The target is a YCII-related domain-containing protein from Actinomycetota.

Target sequence: MKYMLLIYGNEEAFNSIGAEALAELIRETDALNQELFESGELVGAYGVADEVNTKMVRVTGGTPVVTDGPYAEAKEFLGSFMIVDCDGLDRALEIAARAPSARHWGVEVRPLMHEANVGP

Starting minibinder: GERRQRMANAYLRYLLRRAIKLLDREAPQQSREEQIARLDRVADTLYDDHKASHGLDAEAERIFDDFYDAALARILARQ

Computed backbone of the complex, before any changes:
């Protein structure tokens, strides 16, 4: 079953770790991703651009309108995510606990209940 | 291929810009020697990781050189 592992952050949390800790976090995350790739459990891992780059698209009266992203009152924003294909929730939680972000900002685990199989 | 390398190099630039900001924020509490030692450790960690994860083409090598030169120049300018 597929699970989405979401890593949220905030500017204060990012600024609270030093440059060396950031470099290690990147290295440890890449090492985990490589291990999951070799086990066949990694579907993909993605870094999300900073919140300032977010756009919202709405169609009003048949016309597309593009604005800056939605207003967010919370200090947390999506920083990265991965999709894993593994043997149930317990395995997904084990993977999430091994992610270095679990000890810093936490990792949210969401089961993926539907996958659209649209092709060419 | 070339697209994957371009994306990896763009991400590398983003990471190194963030690293410089953090190094600068830490710098007032450190001697010049400590600042250089920390720069070296950060650069080595990110270089080795990028090499292992994506390989190194000529552009990536230049990106690391530019980062190191810029970060070192900022340290030396602080006296």

All structures and outcomes here are computed predictions, with no binding measurements behind them.

## Design 1

Would you expect swapping the binder's R to K at position 18, A to Q at 19, E to K at 26 and L to E at 46 to destabilise the complex?

Yes, it is likely much destabilised, with no reliable docking predicted. In the starting parent, binder R18 pairs with target D50, E26 hydrogen-bonds to target A19's backbone, and L46 meets target A23. Burying a charge at 46 could be costly, but no swap is isolated.

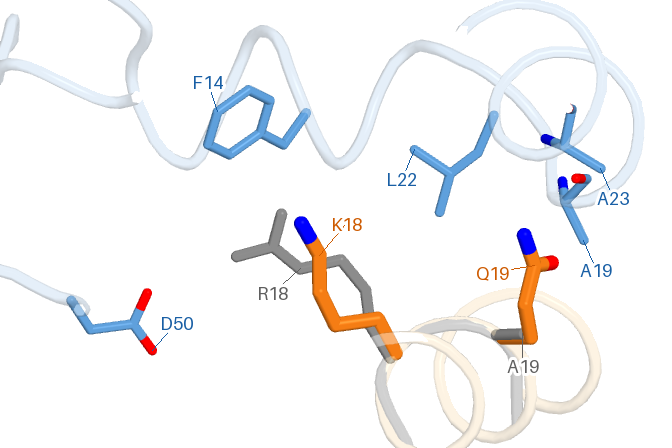
R to K at 18 and A to Q at 19 on the parent's pose near target F14, A19 and D50, with old side chains gray, new orange and target blue. Only one of the repeated predictions is pictured each time, with dashes for its possible hydrogen bonds; the discussion ignores those that don't recur across predictions.

## Design 2

Does Y to W at position 11 make a better predicted binder?

Yes, it does, and this becomes the parent. On helix 1, Y11 only grazes target I26, whereas W11 rests against target G47. The larger ring probably covers the surface this glycine leaves open.

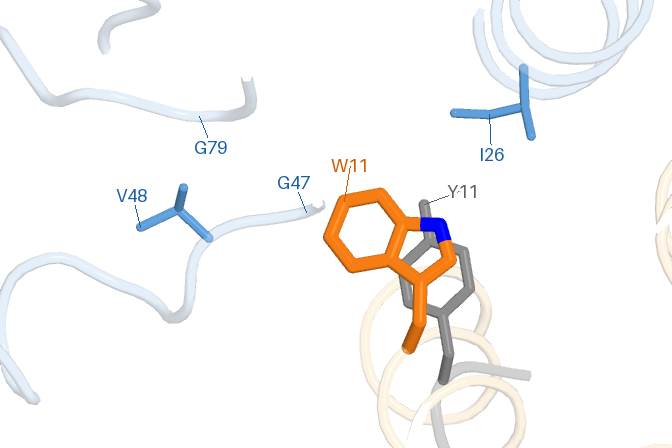
Y to W at 11, near target I26 and G47.

## Design 3

Is L to I at position 22 worth synthesizing if the goal is higher predicted affinity?

No, it is predicted to bind far worse. Binder L22 contacts target N15, G18, A19 and L22; isoleucine keeps only G18 and A19. Branching close to the backbone may fit this spot poorly.

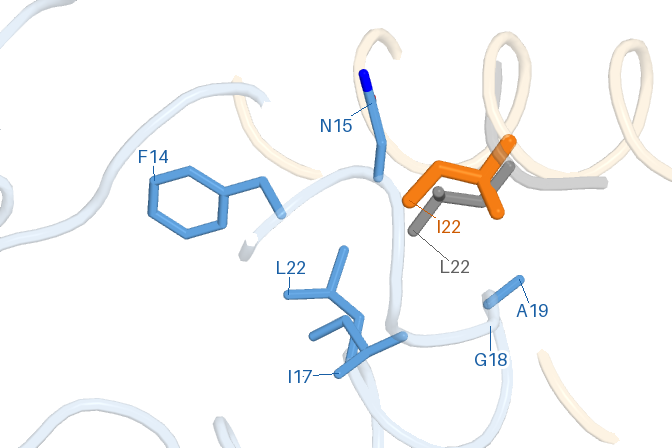
L to I at 22, near target N15, G18, A19 and L22.

## Design 4

Is a design with W to Y at position 11, L to I at 22, S to A at 53 and D to E at 65 worse than the parent?

Yes, it is predicted to be far worse, and its placement is uncertain. It gives up the favorable tryptophan and repeats the isoleucine, which alone could explain the loss. Binder S53 and D65 have little or no target contact in the parent.

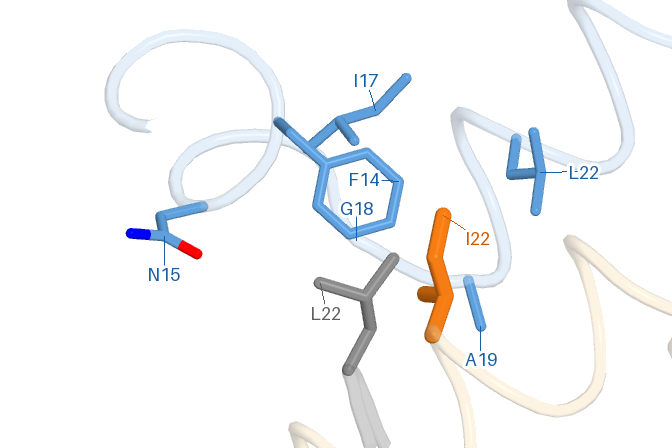
L to I at 22, beside target N15, G18, A19 and L22.

## Design 5

Are R to K at position 18, A to E at 19, L to F at 23 and L to I at 46 tolerated without loss of computed affinity?

No, predicted affinity falls sharply, and no dependable binding mode emerges. The parent's R18 forms salt bridges with target E11 and D50, while the other residues face target A19, L22, A23 and I26. Charge or altered shape may disrupt that nonpolar patch, though the effects cannot be separated.

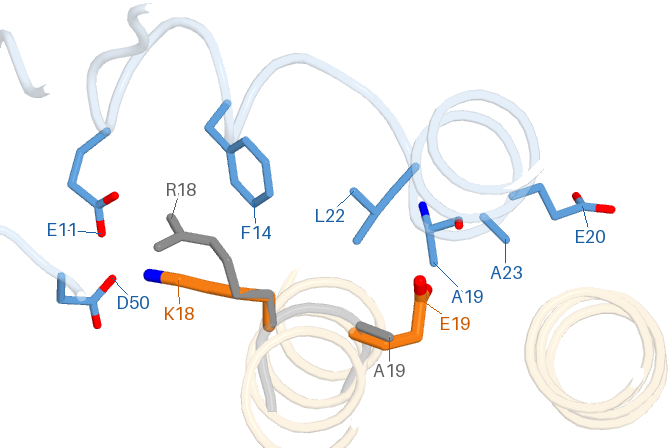
R to K at 18 and A to E at 19 on the parent's pose, near target E11, A19 and D50.

## Design 6

Would you expect Y to Q at position 14 to destabilise the complex?

No, the modelled complex is likely stabilised, and this becomes the parent. Binder Y14 touches and hydrogen-bonds to target D50. Q14 does so too, while also contacting target A49 and bonding to the backbone of V48 and D50. Its amide, both donor and acceptor, seems suited to exposed backbone.

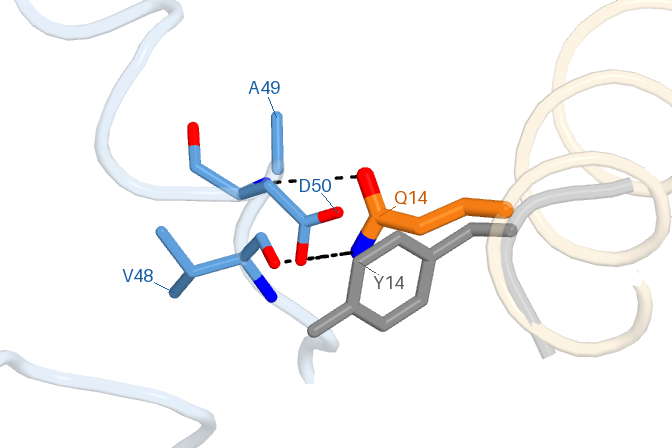
Y to Q at 14, near target V48, A49 and D50.

## Design 7

Does R to S at position 38 improve the binder?

No, predicted binding is about the same, so the parent stays. On helix 2, a salt bridge to target E20 becomes a hydrogen bond. Binder R41 also pairs with E20, which may make R38 dispensable.

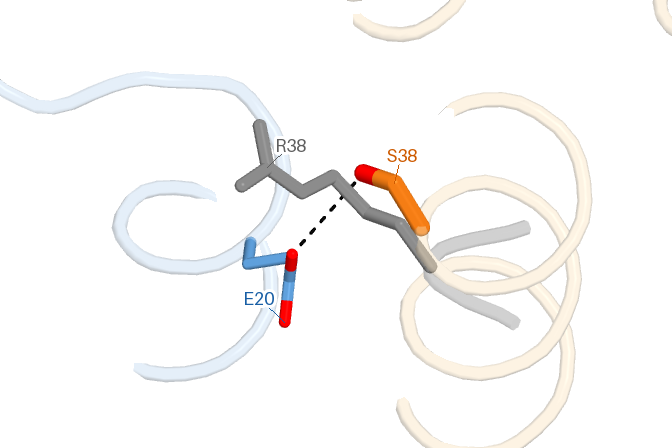
R to S at 38, near target E20.

## Design 8

Is A to G at position 70 worth making for a gain in predicted affinity?

Probably not; modelled binding looks unchanged, and the swap is set aside. Neither residue at this helix 3 position has lasting contact with the target.

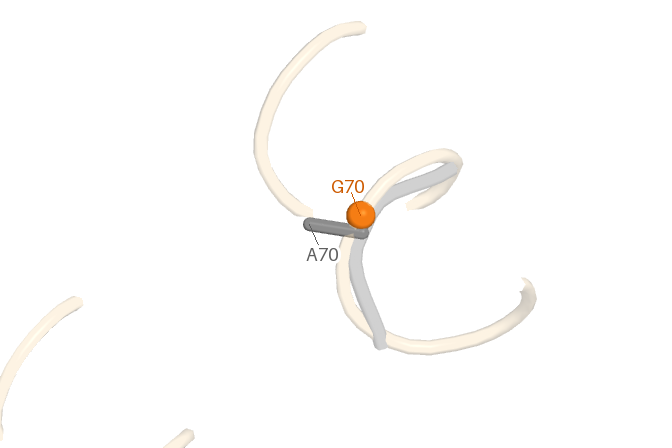
A to G at 70, with no target residue nearby.

## Design 9

Does R to F at position 32 leave predicted binding worse than the parent's?

No, the predictions are comparable, and the parent stays. Neither side chain engages the target from this part of helix 2, which probably explains why losing the charge matters little.

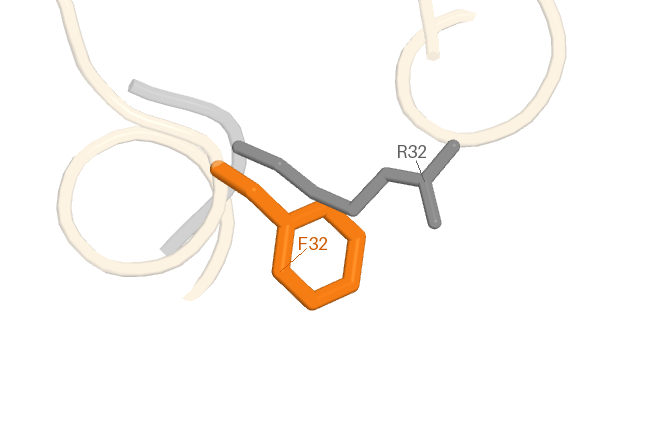
R to F at 32, with no target residue close enough to draw.

## Design 10

Can the binder tolerate R to F at position 25, E to D at 26, R to H at 38 and R to P at 41?

No, much of its predicted affinity is lost, along with any clear docking. The parent's R25 and E26 contact target N15, G18 and A19, while R38 and R41 pair with target E20. Removing both of E20's partners could hurt, as could proline within a helix, but neither is tested alone.

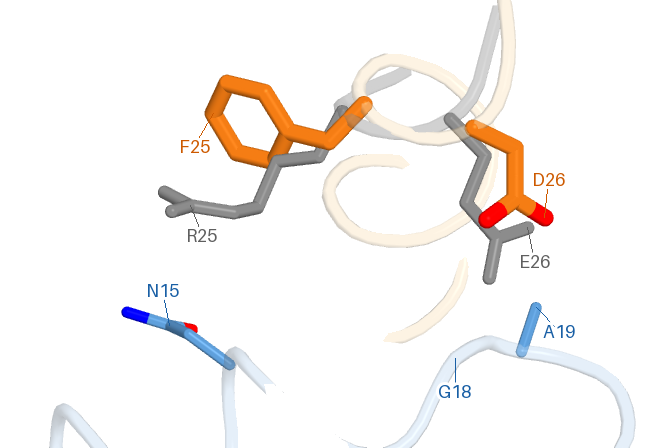
E to D at 26 and R to F at 25 on the parent's pose, near target N15, G18 and A19.

## Design 11

Would you expect L to H at position 22 to destabilise the complex?

Yes, it is predicted to. Histidine trades target N15 for F14 and I17, including a backbone hydrogen bond to I17, while binder L15 loses touch with target L22. The new bond may not repay the cost of burying a polar ring.

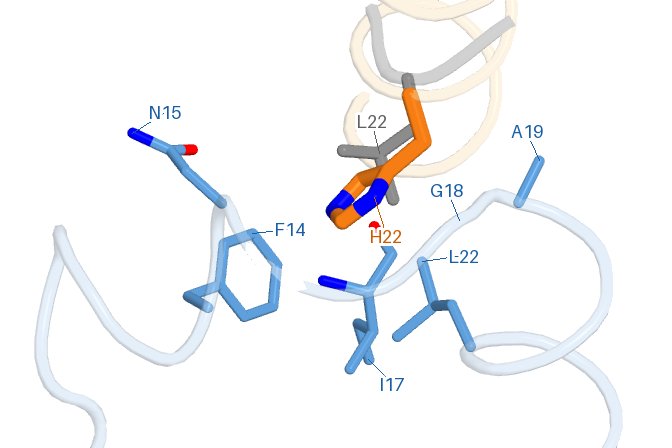
L to H at 22, near target F14, N15 and I17.

## Design 12

Do I to G at position 20, L to A at 22, R to S at 38 and A to G at 70 make a better binder?

Yes, they are predicted to, and all four enter the parent. Binder A22 touches only target A19, S38 hydrogen-bonds to target E20, and positions 20 and 70 stay off the interface. Binder R17 gains a salt bridge to target D50. A smaller residue at 22 might let helix 1 settle differently, but the gain belongs to the combination; the swaps at 38 and 70 are neutral alone.

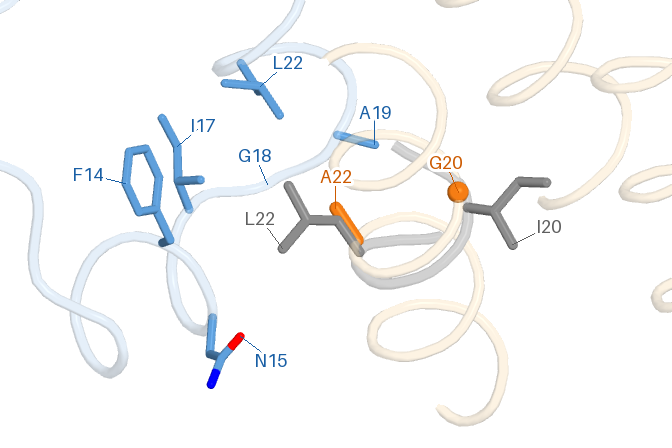
L to A at 22 and I to G at 20, with target G18, A19 and L22.

## Design 13

Is a design with R to Y at position 17, L to F at 23, R to F at 25 and R to I at 41 worth synthesizing?

No, it is expected to bind far worse, and cannot be placed reliably. The parent's R17 and R41 pair with target D50 and E20, R25 bonds to the backbone of target F14 and N15, and L23 touches target A19. The replacements cannot form those salt bridges, a plausible cause among several.

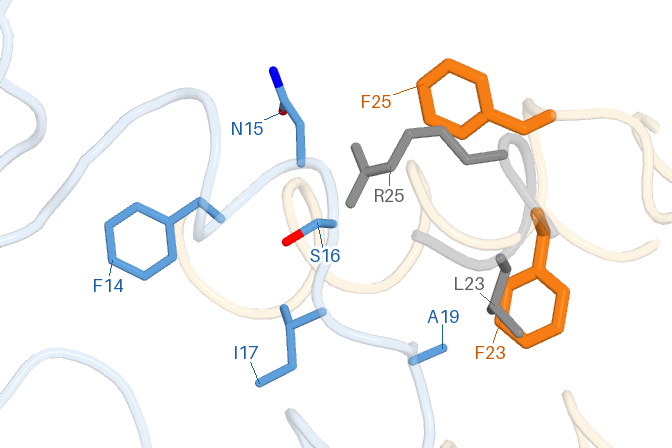
R to F at 25 and L to F at 23 on the parent's pose, near target F14, N15 and A19.

## Design 14

Does D to H at position 49 make modelled binding worse than the parent's?

Yes, far worse in the prediction. Binder D49 lies against target R27 and the like-charged D30. Histidine hydrogen-bonds to D30 and touches target I26, but loses R27, and binder R25, R41 and T45 also lose contacts. Aspartate's attraction to R27 may outweigh its repulsion from D30.

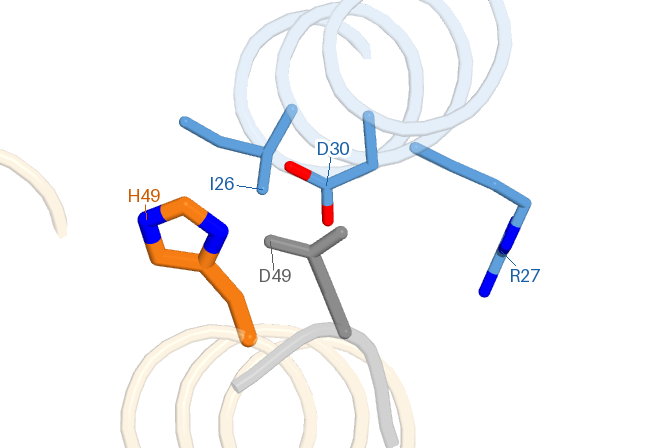
D to H at 49, near target I26, R27 and D30.

## Design 15

Is A to V at position 19 tolerated without loss of computed affinity?

Yes, with predicted affinity about unchanged, though the parent keeps alanine. Valine makes firmer contact with target L22, and binder V42 reaches target A23. Binder S38 loses its hydrogen bond to target E20, perhaps offsetting those gains.

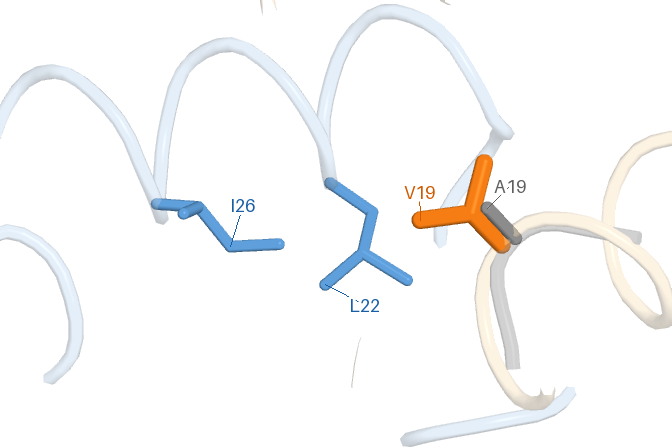
A to V at 19, near target L22 and I26.

## Design 16

Would you expect L to T at position 46 to destabilise the complex?

Yes, the modelled complex is likely destabilised. Binder L46 spans target A23 and I26, while threonine reaches only A23. This nonpolar surface appears to prefer the longer hydrophobic side chain.

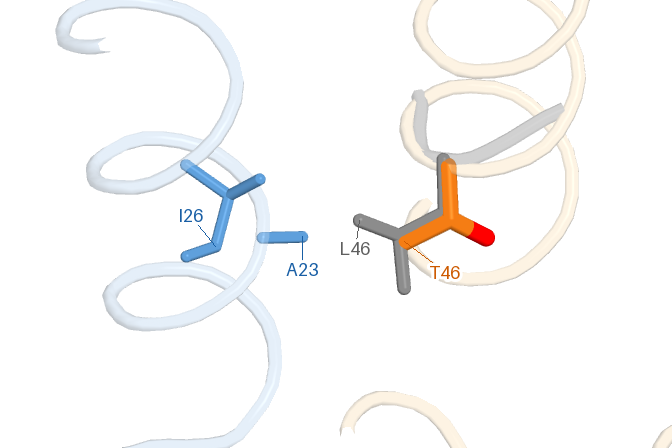
L to T at 46, near target A23 and I26.

## Design 17

Does R to K at position 25 make a better binder?

No, predicted binding is much the same, so arginine stays. Lysine loses the backbone hydrogen bonds to target F14 and N15 but still lies against N15, suggesting that those bonds add little.

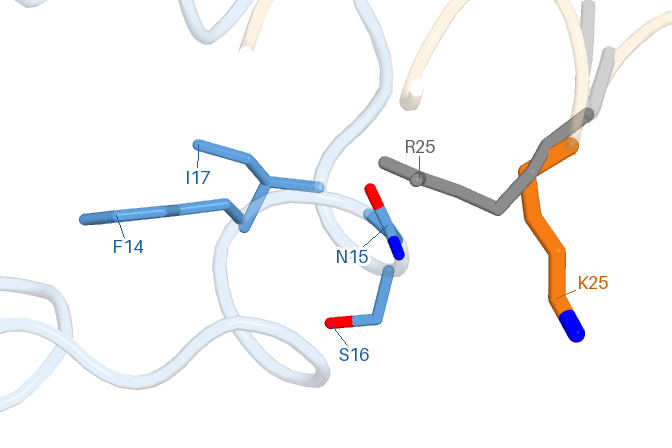
R to K at 25, near target F14 and N15.

## Design 18

Are R to D at position 17, E to D at 26, S to E at 38 and S to K at 53 worth combining if the goal is higher predicted affinity?

No, the design is predicted to bind less well. Binder K53 gains a salt bridge to target D30, but position 17 loses its bridge to target D50, and E38 sits near the like-charged target E20. Binder D26 keeps the backbone bond to target A19 but loses G18. Poorer charge matching overall may be responsible.

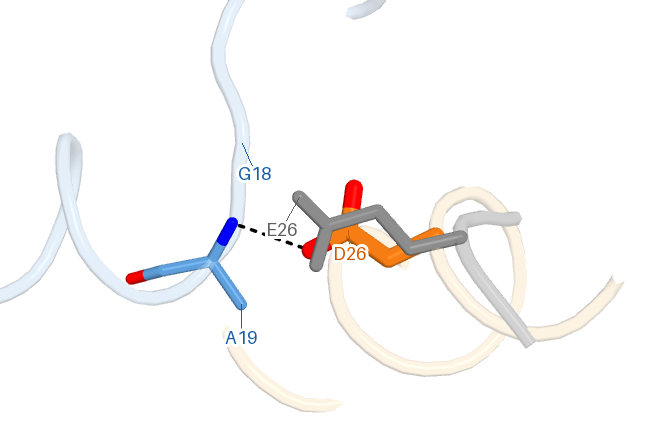
E to D at 26, near target G18 and A19.

## Design 19

Is the design with L to M at position 23 expected to be worse at binding than the parent?

No, they are predicted to be comparable, and leucine stays. Both side chains rest on target A19, which seems to accept either of these similarly sized hydrophobic residues.

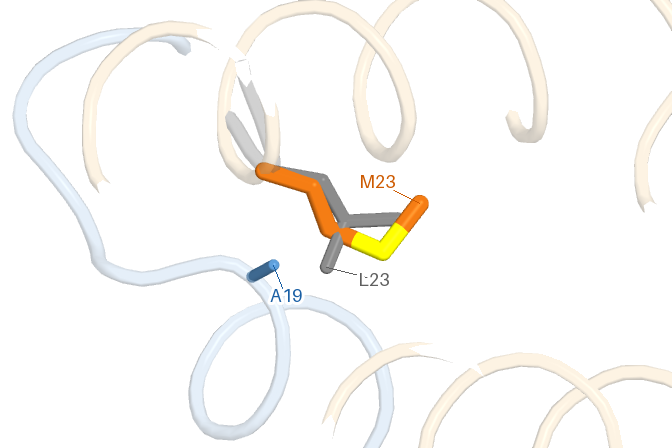
L to M at 23, near target A19.

## What this target wants

The best overall is design 12, predicted to bind far better than the start. It carries W11, Q14, G20, A22, S38 and G70.

Final sequence: GERRQRMANAWLRQLLRRAGKALDREAPQQSREEQIASLDRVADTLYDDHKASHGLDAEAERIFDDFYDGALARILARQ

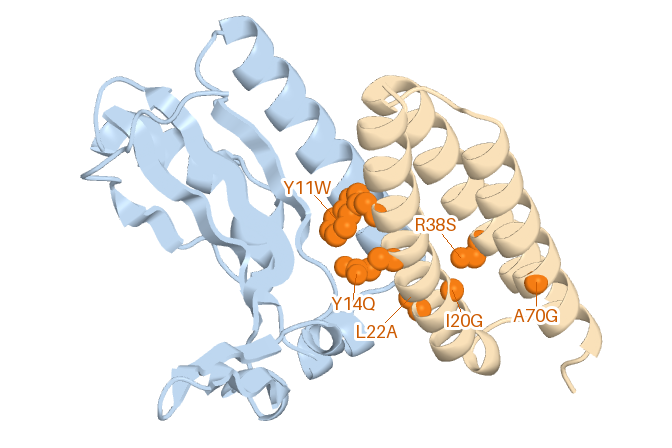
The final complex, with the target pale blue, the binder pale orange and side chains that differ from the start as orange spheres.

On binder helix 1, the predictions favor tryptophan at 11 over target G47 and glutamine at 14 against the backbone of target V48 and D50. In the best design, R17 and R18 pair with target D50, L15 meets target I26, and E26 bonds to target A19's backbone, though none is tested alone. Alanine at 22 is favored as part of a combination.

On helix 2, they favor leucine at 46 against target A23 and I26, aspartate at 49 beside target R27, and probably a positive partner for target E20, such as R41.

Binder positions 19, 23, 25 and 38 accept valine, methionine, lysine and serine respectively, and the swaps at 32 and 70 matter little. The predictions disfavor isoleucine or histidine at 22, threonine at 46 and histidine at 49, along with combinations that strip interface arginines other than R38 or place acidic residues beside target E20 and D50.